Substitutions in a nanobody modelled against a cysteine-rich CPCC domain-containing protein

The target was a bacterial cysteine-rich CPCC domain-containing protein, possibly one domain of it: MKEHNCRVCGLDIEDKPWGEDEKCPTYEVCLCCGVEFGNEDYTIESTKEYRKQWIKKGCLWFNSKKKPENWNFEEQMLDIPVEYK

The starting binder was a nanobody (VHH), numbered sequentially along the chain: QVQLVESGGGMVQPGGSLRLSCAASGFTFRNYAMSWVRRAPGKGPEWVSVIAPGAGMTSYADSVEGRFTISRDNAKNTLYLQMNSLKPEDTALYYCARHSEDGDEELYAYWGQGTQVTVSS

Modelled complex:
């Protein structure tokens, strides 16, 4: 299956953040949590550490203008790829 | 108007427990990450714990992990901190804080007045 969701925060990403084969990261920045695909989300351990720091800072959107008015944190966390939960 | 009112502090012996509460009003409580921050005598603010929007994920400072539990009741607009196995170094004024919405702003947009916790033998 294709990986369409940010490994850190579960945001649905139009351009697959790790490419068609999940081997070629885009190096784009997640609009929600601010992770750079291919950097902080490279390993399970680094992904969980980035998430911990993102939560400590208050779950802020990297681009606050893109935050949906009805954003539901808990529902988005369900979309985190299971290996990275 | 945003209001945060802490309560539940007091004096307790080492090893004791307290439960702090924070009554929130003036905003949609469930949409914001909330933290407990404490200020010991003569020290600056120290982050204690955070809870994500909703009733989601939590994180703790190393000094309190395993002893303190943050929780929230979104129906009652109330944040809690259960403090177990209290130590004298936990003595501080405990604040409830609402995180800001904008990363270019201060980390906490609003604070309560604090509730005093004193742990002494």
């Amino acid at each position: 299956m294709k990986e369409h969701n940010c490994r850190v925060c579960g945001l649905d990403i139009e351009d697959k953040p790790w490419g068609e084969d999940e081997k070629c990261p885009t190096y784009e920045v997640c609009l929600c949590c601010g992770v750079e695909f291919g950097n902080e989300d490279y390993t399970i351990e680094s992904t969980k550490e980035y998430r911990k720091q993102w939560i400590k800072k208050g779950c802020l959107w990297f681009n606050s203008k893109k935050k949906p008015e009805n954003w539901n944190f808990e529902e988005q966390m369900l979309d985190i790829p299971v290996e990275y939960k | 108007q945003v209001q945060l009112v802490e309560s539940g502090g007091g004096m307790v012996q080492p090893g004791g427990s307290l439960r702090l509460s924070c009554a929130a009003s003036g905003f949609t409580f469930r949409n914001y990450a909330m933290s407990w921050v404490r200020r010991a005598p003569g020290k600056g603010p120290e982050w204690v714990s955070v809870i994500a929007p909703g009733a989601g994920m939590t994180s703790y400072a190393d000094s309190v992990e395993g002893r303190f539990t943050i929780s929230r009741d979104n129906a009652k607009n109330t944040l809690y901190l259960q403090m177990n196995s209290l130590k004298p170094e936990d003595t501080a004024l405990y604040y409830c804080a609402r995180h800001s919405e904008d990363g270019d702003e201060e980390l906490y947009a609003y604070w309560g007045q604090g509730t005093q916790v004193t742990v002494s033998s």

All structures and effects on binding were computed rather than measured.

The first variant carried Gly56Leu in the binder's CDR2, where the glycine had only grazed target Phe73 and Glu74. It outperformed the starting design in silico and became the parent. Leu56 rested against target Glu74, probably filling space that glycine left empty. Elsewhere, binder Ser59 reached target Lys52, and binder Asp102 gained contact with target Leu60 and a hydrogen bond to the Trp61 backbone, while binder His99 lost its hydrogen bond to the target Lys57 backbone. The gain may therefore have come partly from a wider adjustment of the interface.

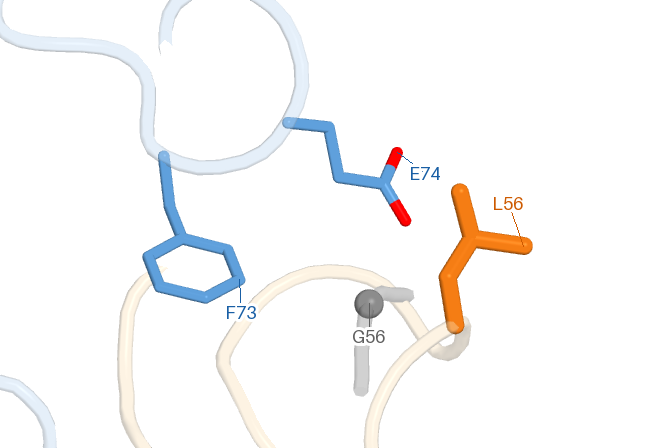
Gly56Leu beside target Phe73 and Glu74, with the old side chain in gray, the new one in orange and target residues in blue. These views use one predicted model apiece and draw its polar contacts as dashes; the text goes by what most predictions agree on, which may be fewer bonds.

Ala33Phe/Leu56Gly/Met57Phe/Asp102Gly altered all three CDRs. In the parent, Ala33 lay against target Gly58, Leu56 against Glu74, and Met57 against Arg51, Ile55, Phe73 and Met77. Asp102 touched target Leu60 and Ser64, bonded to the Trp61 backbone and formed a salt bridge with Lys67. Predicted affinity was far lower, and no reliable binding pose emerged. Crowding at position 33 and lost contacts at 56 and 102 were plausible causes that could not be separated.

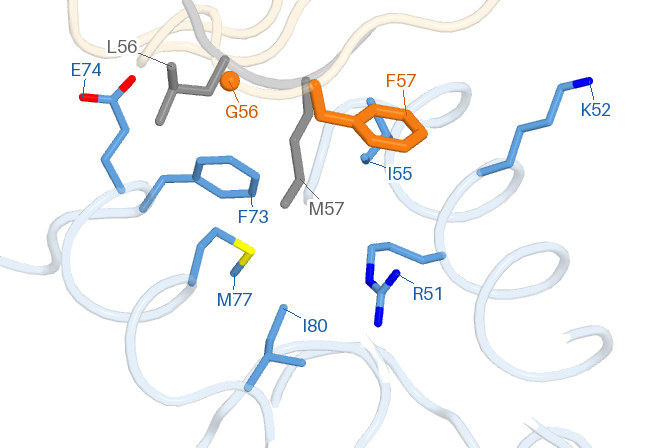
Met57Phe and Leu56Gly overlaid on the parent's pose, near target Arg51, Ile55, Phe73, Glu74 and Met77.

Ala33Thr changed only the CDR1 alanine that lay against target Gly58. This variant underperformed by a wide margin in silico and could not be placed on the target with confidence. Because glycine has no side chain, the alanine methyl presumably sat close to the target backbone, leaving little room for a branched, partly polar threonine.

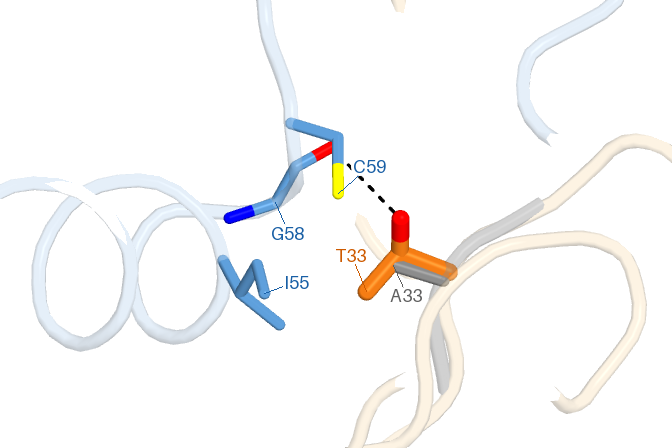
Ala33Thr with target Ile55, Gly58 and Cys59.

In CDR3, Leu107Glu replaced a leucine that leaned on target Lys57. Predicted affinity fell. Glu107 only brushed target Lys56 and Lys57, and the contacts recently gained by binder Ser59 and Asp102 disappeared. Although glutamate can pair with lysine, no salt bridge formed, suggesting that this position was better used for covering the lysine's hydrocarbon stem.

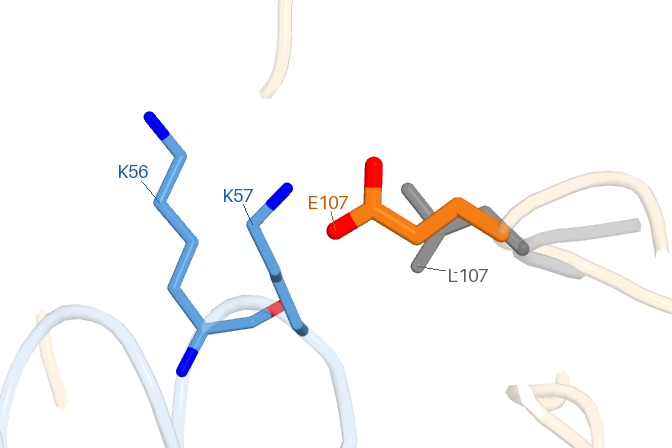
Leu107Glu with target Lys56 and Lys57.

Met57Tyr placed an aromatic ring where the CDR2 methionine had met target Arg51, Ile55, Phe73 and Met77. Predicted affinity was higher, and the variant became the parent. Tyr57 retained contact with target Ile55, Phe73 and Met77, though not Arg51. A broad, rigid ring probably covered this hydrophobic patch better than flexible methionine.

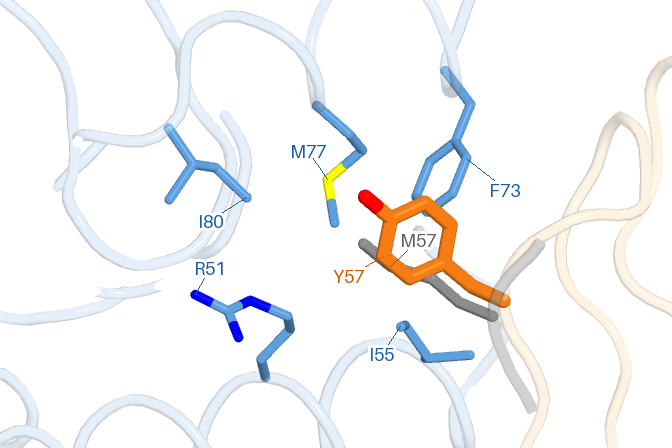
Met57Tyr with target Arg51, Ile55, Phe73 and Met77.

Pro53Ala removed the CDR2 proline ring that sat against target Cys59 and Phe73. The result was a large drop in predicted affinity, with no dependable pose. Proline both offers a compact nonpolar surface and restricts the backbone, so alanine may have cost contact area and loop shape together.

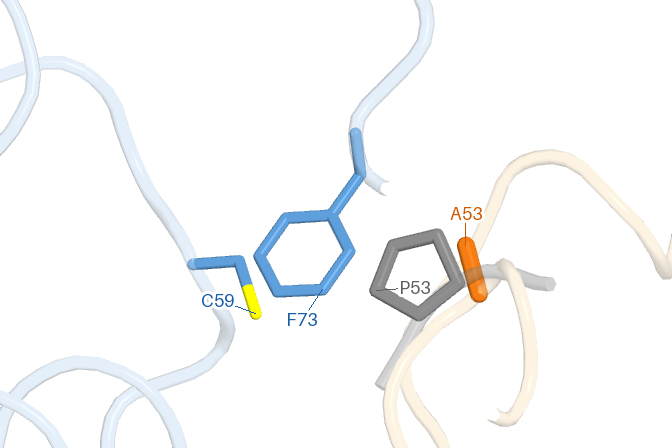
Pro53Ala overlaid on the parent's pose, with target Cys59 and Phe73.

Val50Leu/Tyr57Phe/Ser100Arg/Asp102Ile spanned CDR2 and CDR3. Val50 had contacted target Ile55 and Lys56, Tyr57 had covered the hydrophobic patch, Ser100 had skimmed target Leu60, and Asp102 had bonded to target Trp61 and Lys67. The variant greatly underperformed the parent in silico, and its position on the target was unresolved. Isoleucine could not reproduce the aspartate's polar bonds, and arginine added positive charge near a lysine-rich surface, but neither effect was isolated.

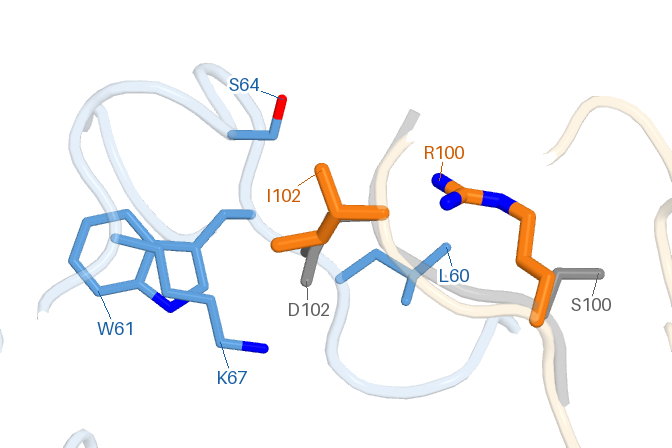
Asp102Ile and Ser100Arg overlaid on the parent's pose, with target Leu60, Trp61, Ser64 and Lys67.

Tyr57Phe/Ser100Gly/Glu101Pro/Asp102Phe combined the same change at the hydrophobic patch with three consecutive CDR3 substitutions. Ser100 and Glu101 had made only marginal contact with target Leu60, whereas Asp102 had engaged the stretch from Leu60 to Lys67. Predicted affinity was much lower, and no trustworthy complex was obtained. Glycine and proline may have reshaped the loop, compounding the loss of the salt bridge.

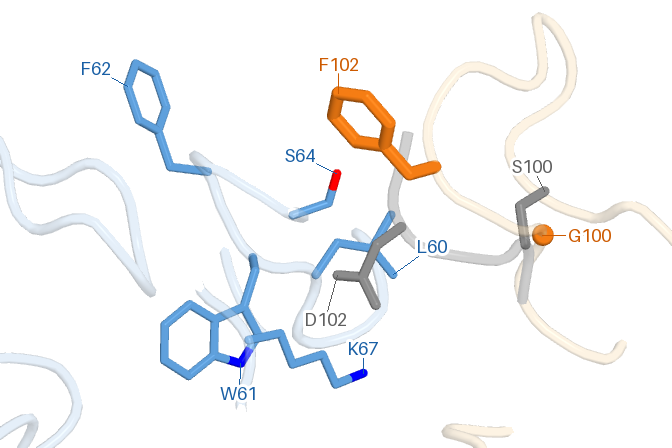
Asp102Phe and Ser100Gly overlaid on the parent's pose, with target Leu60, Trp61, Phe62, Ser64 and Lys67.

Pro53Asn/Leu56Ile/Tyr57Phe/Ser59Val was confined to CDR2. Pro53 had touched target Cys59 and Phe73, Leu56 had met target Glu74 through packing and a backbone hydrogen bond, Tyr57 had occupied the hydrophobic patch, and Ser59 had just reached target Lys52. In silico, the variant underperformed severely. Ile56 still touched target Glu74, Phe57 covered the patch and Glu74, and Val59 packed against target Lys52 and Ile55. However, Asn53 made no stable contact, and the binder Ala55 backbone lost its hydrogen bond to Glu74. Together with Pro53Ala, this pointed to loss of the proline as the likeliest cause.

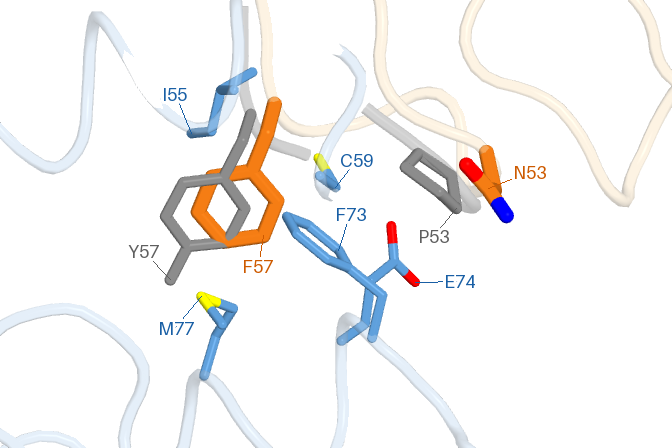
Tyr57Phe and Pro53Asn with target Ile55, Cys59, Phe73, Glu74 and Met77.

Asp102Gly removed the CDR3 side chain that had touched target Leu60 and Ser64 and bonded to Trp61 and Lys67. Predicted affinity was lower than the parent's. Gly102 made only glancing contact with target Leu60, Trp61 and Ser64. Binder His99 regained its hydrogen bond to the target Lys57 backbone, but this apparently did not offset the lost packing, hydrogen bond and salt bridge.

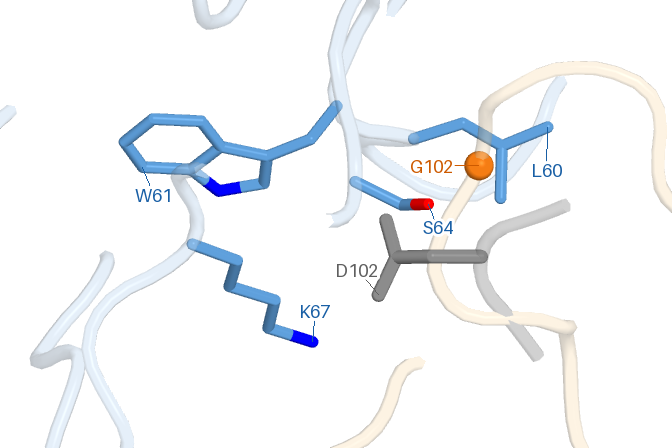
Asp102Gly with target Leu60, Trp61, Ser64 and Lys67.

Pro53Arg put a long, charged side chain where proline had met target Cys59 and Phe73. Its predicted affinity fell far below the parent's, and no convincing pose was found. Arginine was probably ill suited to this close nonpolar contact and, like alanine, lacked proline's backbone restraint.

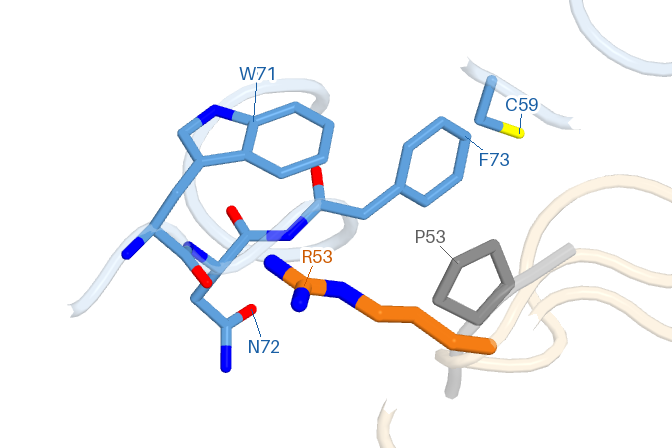
Pro53Arg overlaid on the parent's pose, with target Cys59, Trp71, Asn72 and Phe73.

Ala52Phe/Pro53Leu/Glu101Asp/Gly103Glu changed two CDR2 residues that abutted target Phe73, and two CDR3 residues that lightly touched target Leu60 and Ser64, respectively. The variant underperformed heavily in silico, leaving its binding mode uncertain. The new CDR2 residues remained hydrophobic but may have been too bulky, and loss of the proline alone could have sufficed.

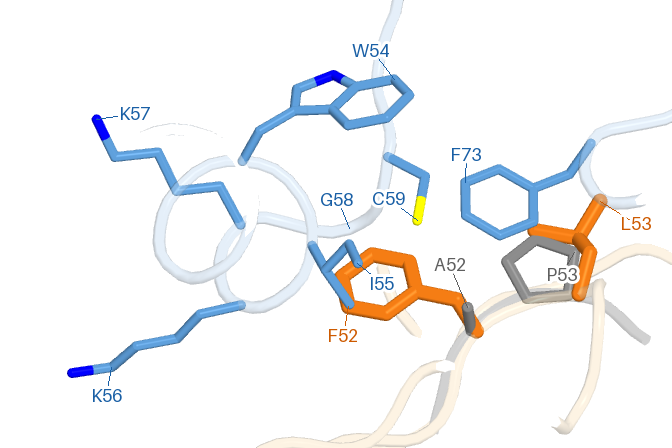
Ala52Phe and Pro53Leu overlaid on the parent's pose, near target Trp54, Ile55, Cys59 and Phe73.

Ala33Val/Ala52Arg/Pro53His/Gly103Leu enlarged four small residues. Ala33 had contacted target Gly58, Ala52 and Pro53 had shared target Phe73, and Gly103 had grazed target Ser64. Predicted affinity dropped sharply, and the complex could not be modelled reliably. Positions 33 and 53 had each proved sensitive alone, so the result said little about the other two substitutions.

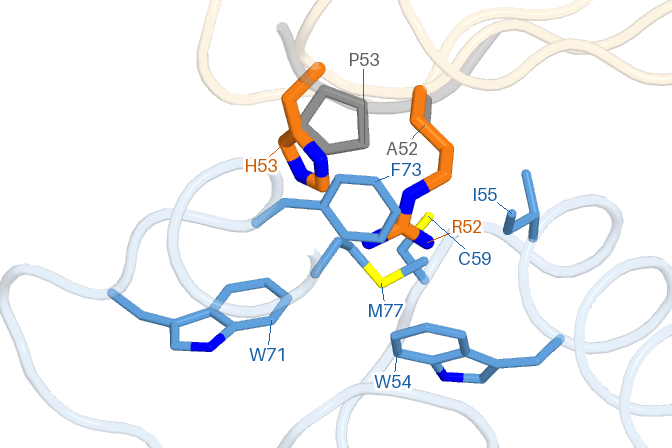
Ala52Arg and Pro53His overlaid on the parent's pose, near target Ile55, Cys59, Trp71 and Phe73.

Pro53Trp introduced a large aromatic group at the proline's contact with target Cys59 and Phe73. Predicted affinity was again far lower, with no well-defined pose. Since small, charged and aromatic replacements had all fared similarly, the position seemed to depend on proline's particular geometry more than on hydrophobicity.

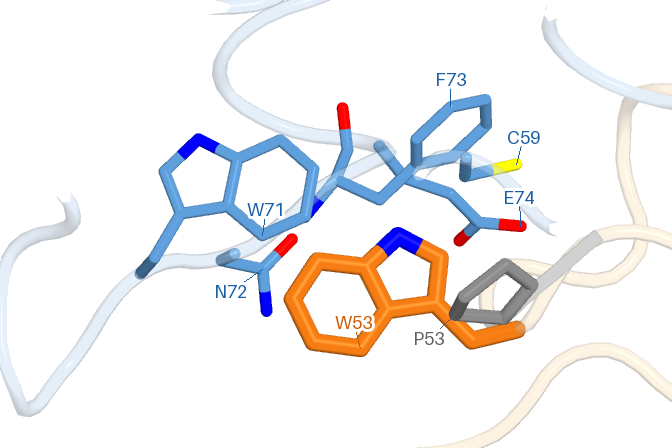
Pro53Trp overlaid on the parent's pose, near target Cys59, Trp71, Phe73 and Glu74.

In Gly54Ser/Leu56Pro/Tyr57Pro/Leu107Phe, the replaced Gly54 had brushed target Glu74, Leu56 had bonded to it, Tyr57 had covered the hydrophobic patch, and Leu107 had lain against target Lys57. The variant substantially underperformed in silico, by a large margin, and yielded no credible pose. Proline lacks a backbone amide hydrogen, and two in succession may have distorted CDR2 and its bonds to Glu74 while also removing the aromatic contact. The individual effects remained unresolved.

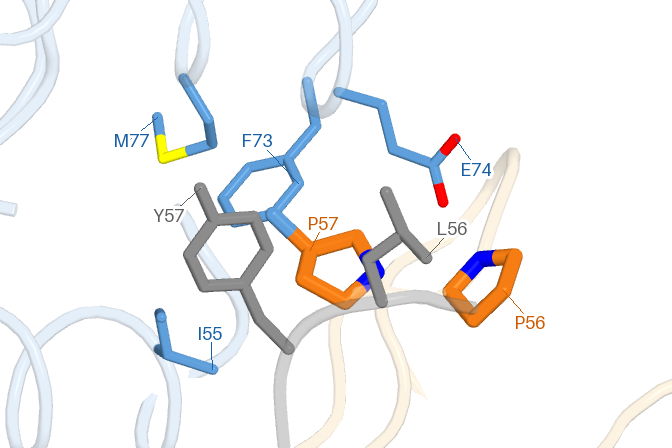
Tyr57Pro and Leu56Pro with target Ile55, Phe73, Glu74 and Met77.

Ser59Ile/Asp102Thr/Gly103Leu/Leu107Ile changed one CDR2 and three CDR3 residues. Ser59 and Gly103 had scarcely touched target Lys52 and Ser64, respectively, Asp102 had bonded to target Trp61 and Lys67, and Leu107 had contacted target Lys57. This variant outperformed the parent in silico and replaced it. Ile59 packed against target Lys52 and Ile55, Leu103 reached target Leu60 and Phe62, and Ile107 stayed on target Lys57, whose backbone again formed a hydrogen bond with binder His99. Thr102 kept only faint contact with target Leu60 and Ser64. The added nonpolar packing probably helped outweigh the loss of the aspartate's bonds, although no single substitution could be credited.

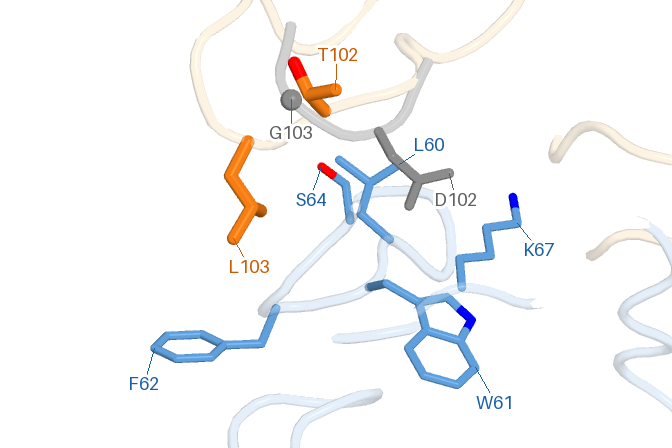
Asp102Thr and Gly103Leu with target Leu60, Trp61, Phe62, Ser64 and Lys67.

Leu56Ile exchanged the CDR2 leucine at target Glu74 for its isomer. Predicted affinity was essentially unchanged, and the parent was retained. Ile56 preserved both the packing and the backbone hydrogen bond, suggesting that side-chain branching mattered little here.

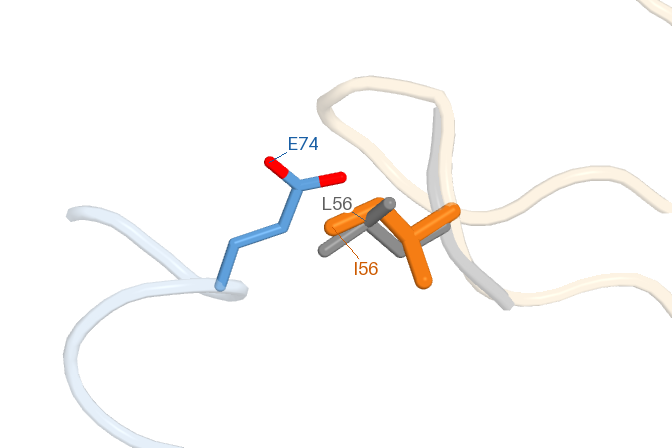
Leu56Ile with target Glu74.

Tyr57Phe removed the hydroxyl from the ring covering target Ile55, Phe73 and Met77. The variant roughly matched the parent in silico and was not carried forward. Phe57 contacted the same three residues, implying that the ring supplied the useful interaction and that this substitution was unlikely to explain the losses in earlier combinations containing it.

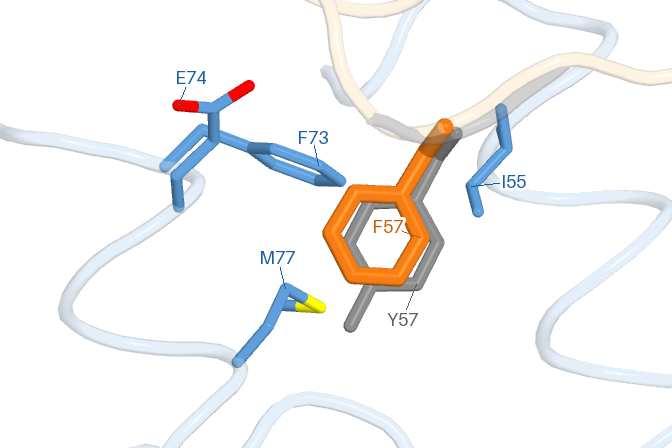
Tyr57Phe with target Ile55, Phe73, Glu74 and Met77.

The best design carried Gly56Leu/Met57Tyr/Ser59Ile/Asp102Thr/Gly103Leu/Leu107Ile. It far outperformed the starting nanobody in silico, and its interface was predicted with moderate confidence. Its sequence was: QVQLVESGGGMVQPGGSLRLSCAASGFTFRNYAMSWVRRAPGKGPEWVSVIAPGALYTIYADSVEGRFTISRDNAKNTLYLQMNSLKPEDTALYYCARHSETLDEEIYAYWGQGTQVTVSS

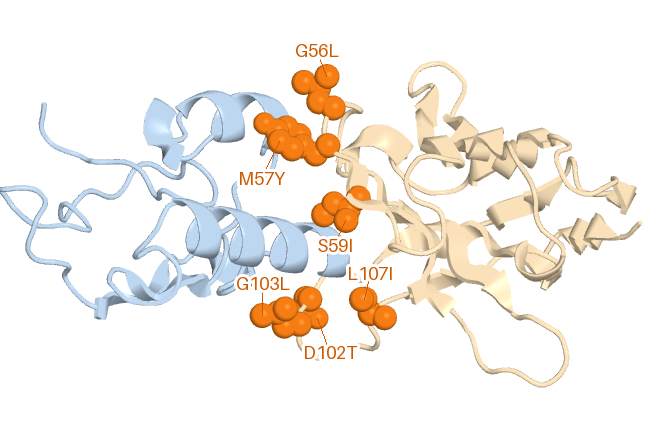
The final complex, with the target in pale blue, the binder in pale orange and side chains that differ from the start as orange spheres.

Overall, the predictions favored a binder that kept a close-fitting core and extended nonpolar contact around it. That core comprised a small Ala33 against target Gly58, Pro53 against target Cys59 and Phe73, and an aromatic residue at 57, tyrosine or phenylalanine, over target Ile55, Phe73 and Met77. Binder Trp47, Val50, Ala52 and His99 also contacted the target but were never varied alone. Leucine or isoleucine suited position 56, with the backbone at 55 and 56 bonding to target Glu74. Aliphatic residues at 59, 103 and 107 were favored as a group, covering target Lys52 and Ile55, Leu60 and Phe62, and Lys57, respectively. Aspartate at 102 was preferred to glycine, but could give way to threonine alongside that added packing. The predictions disfavored replacing Pro53, enlarging Ala33 or placing glutamate at 107 and, less certainly, adding bulk at 52 or new prolines in the contacting loops.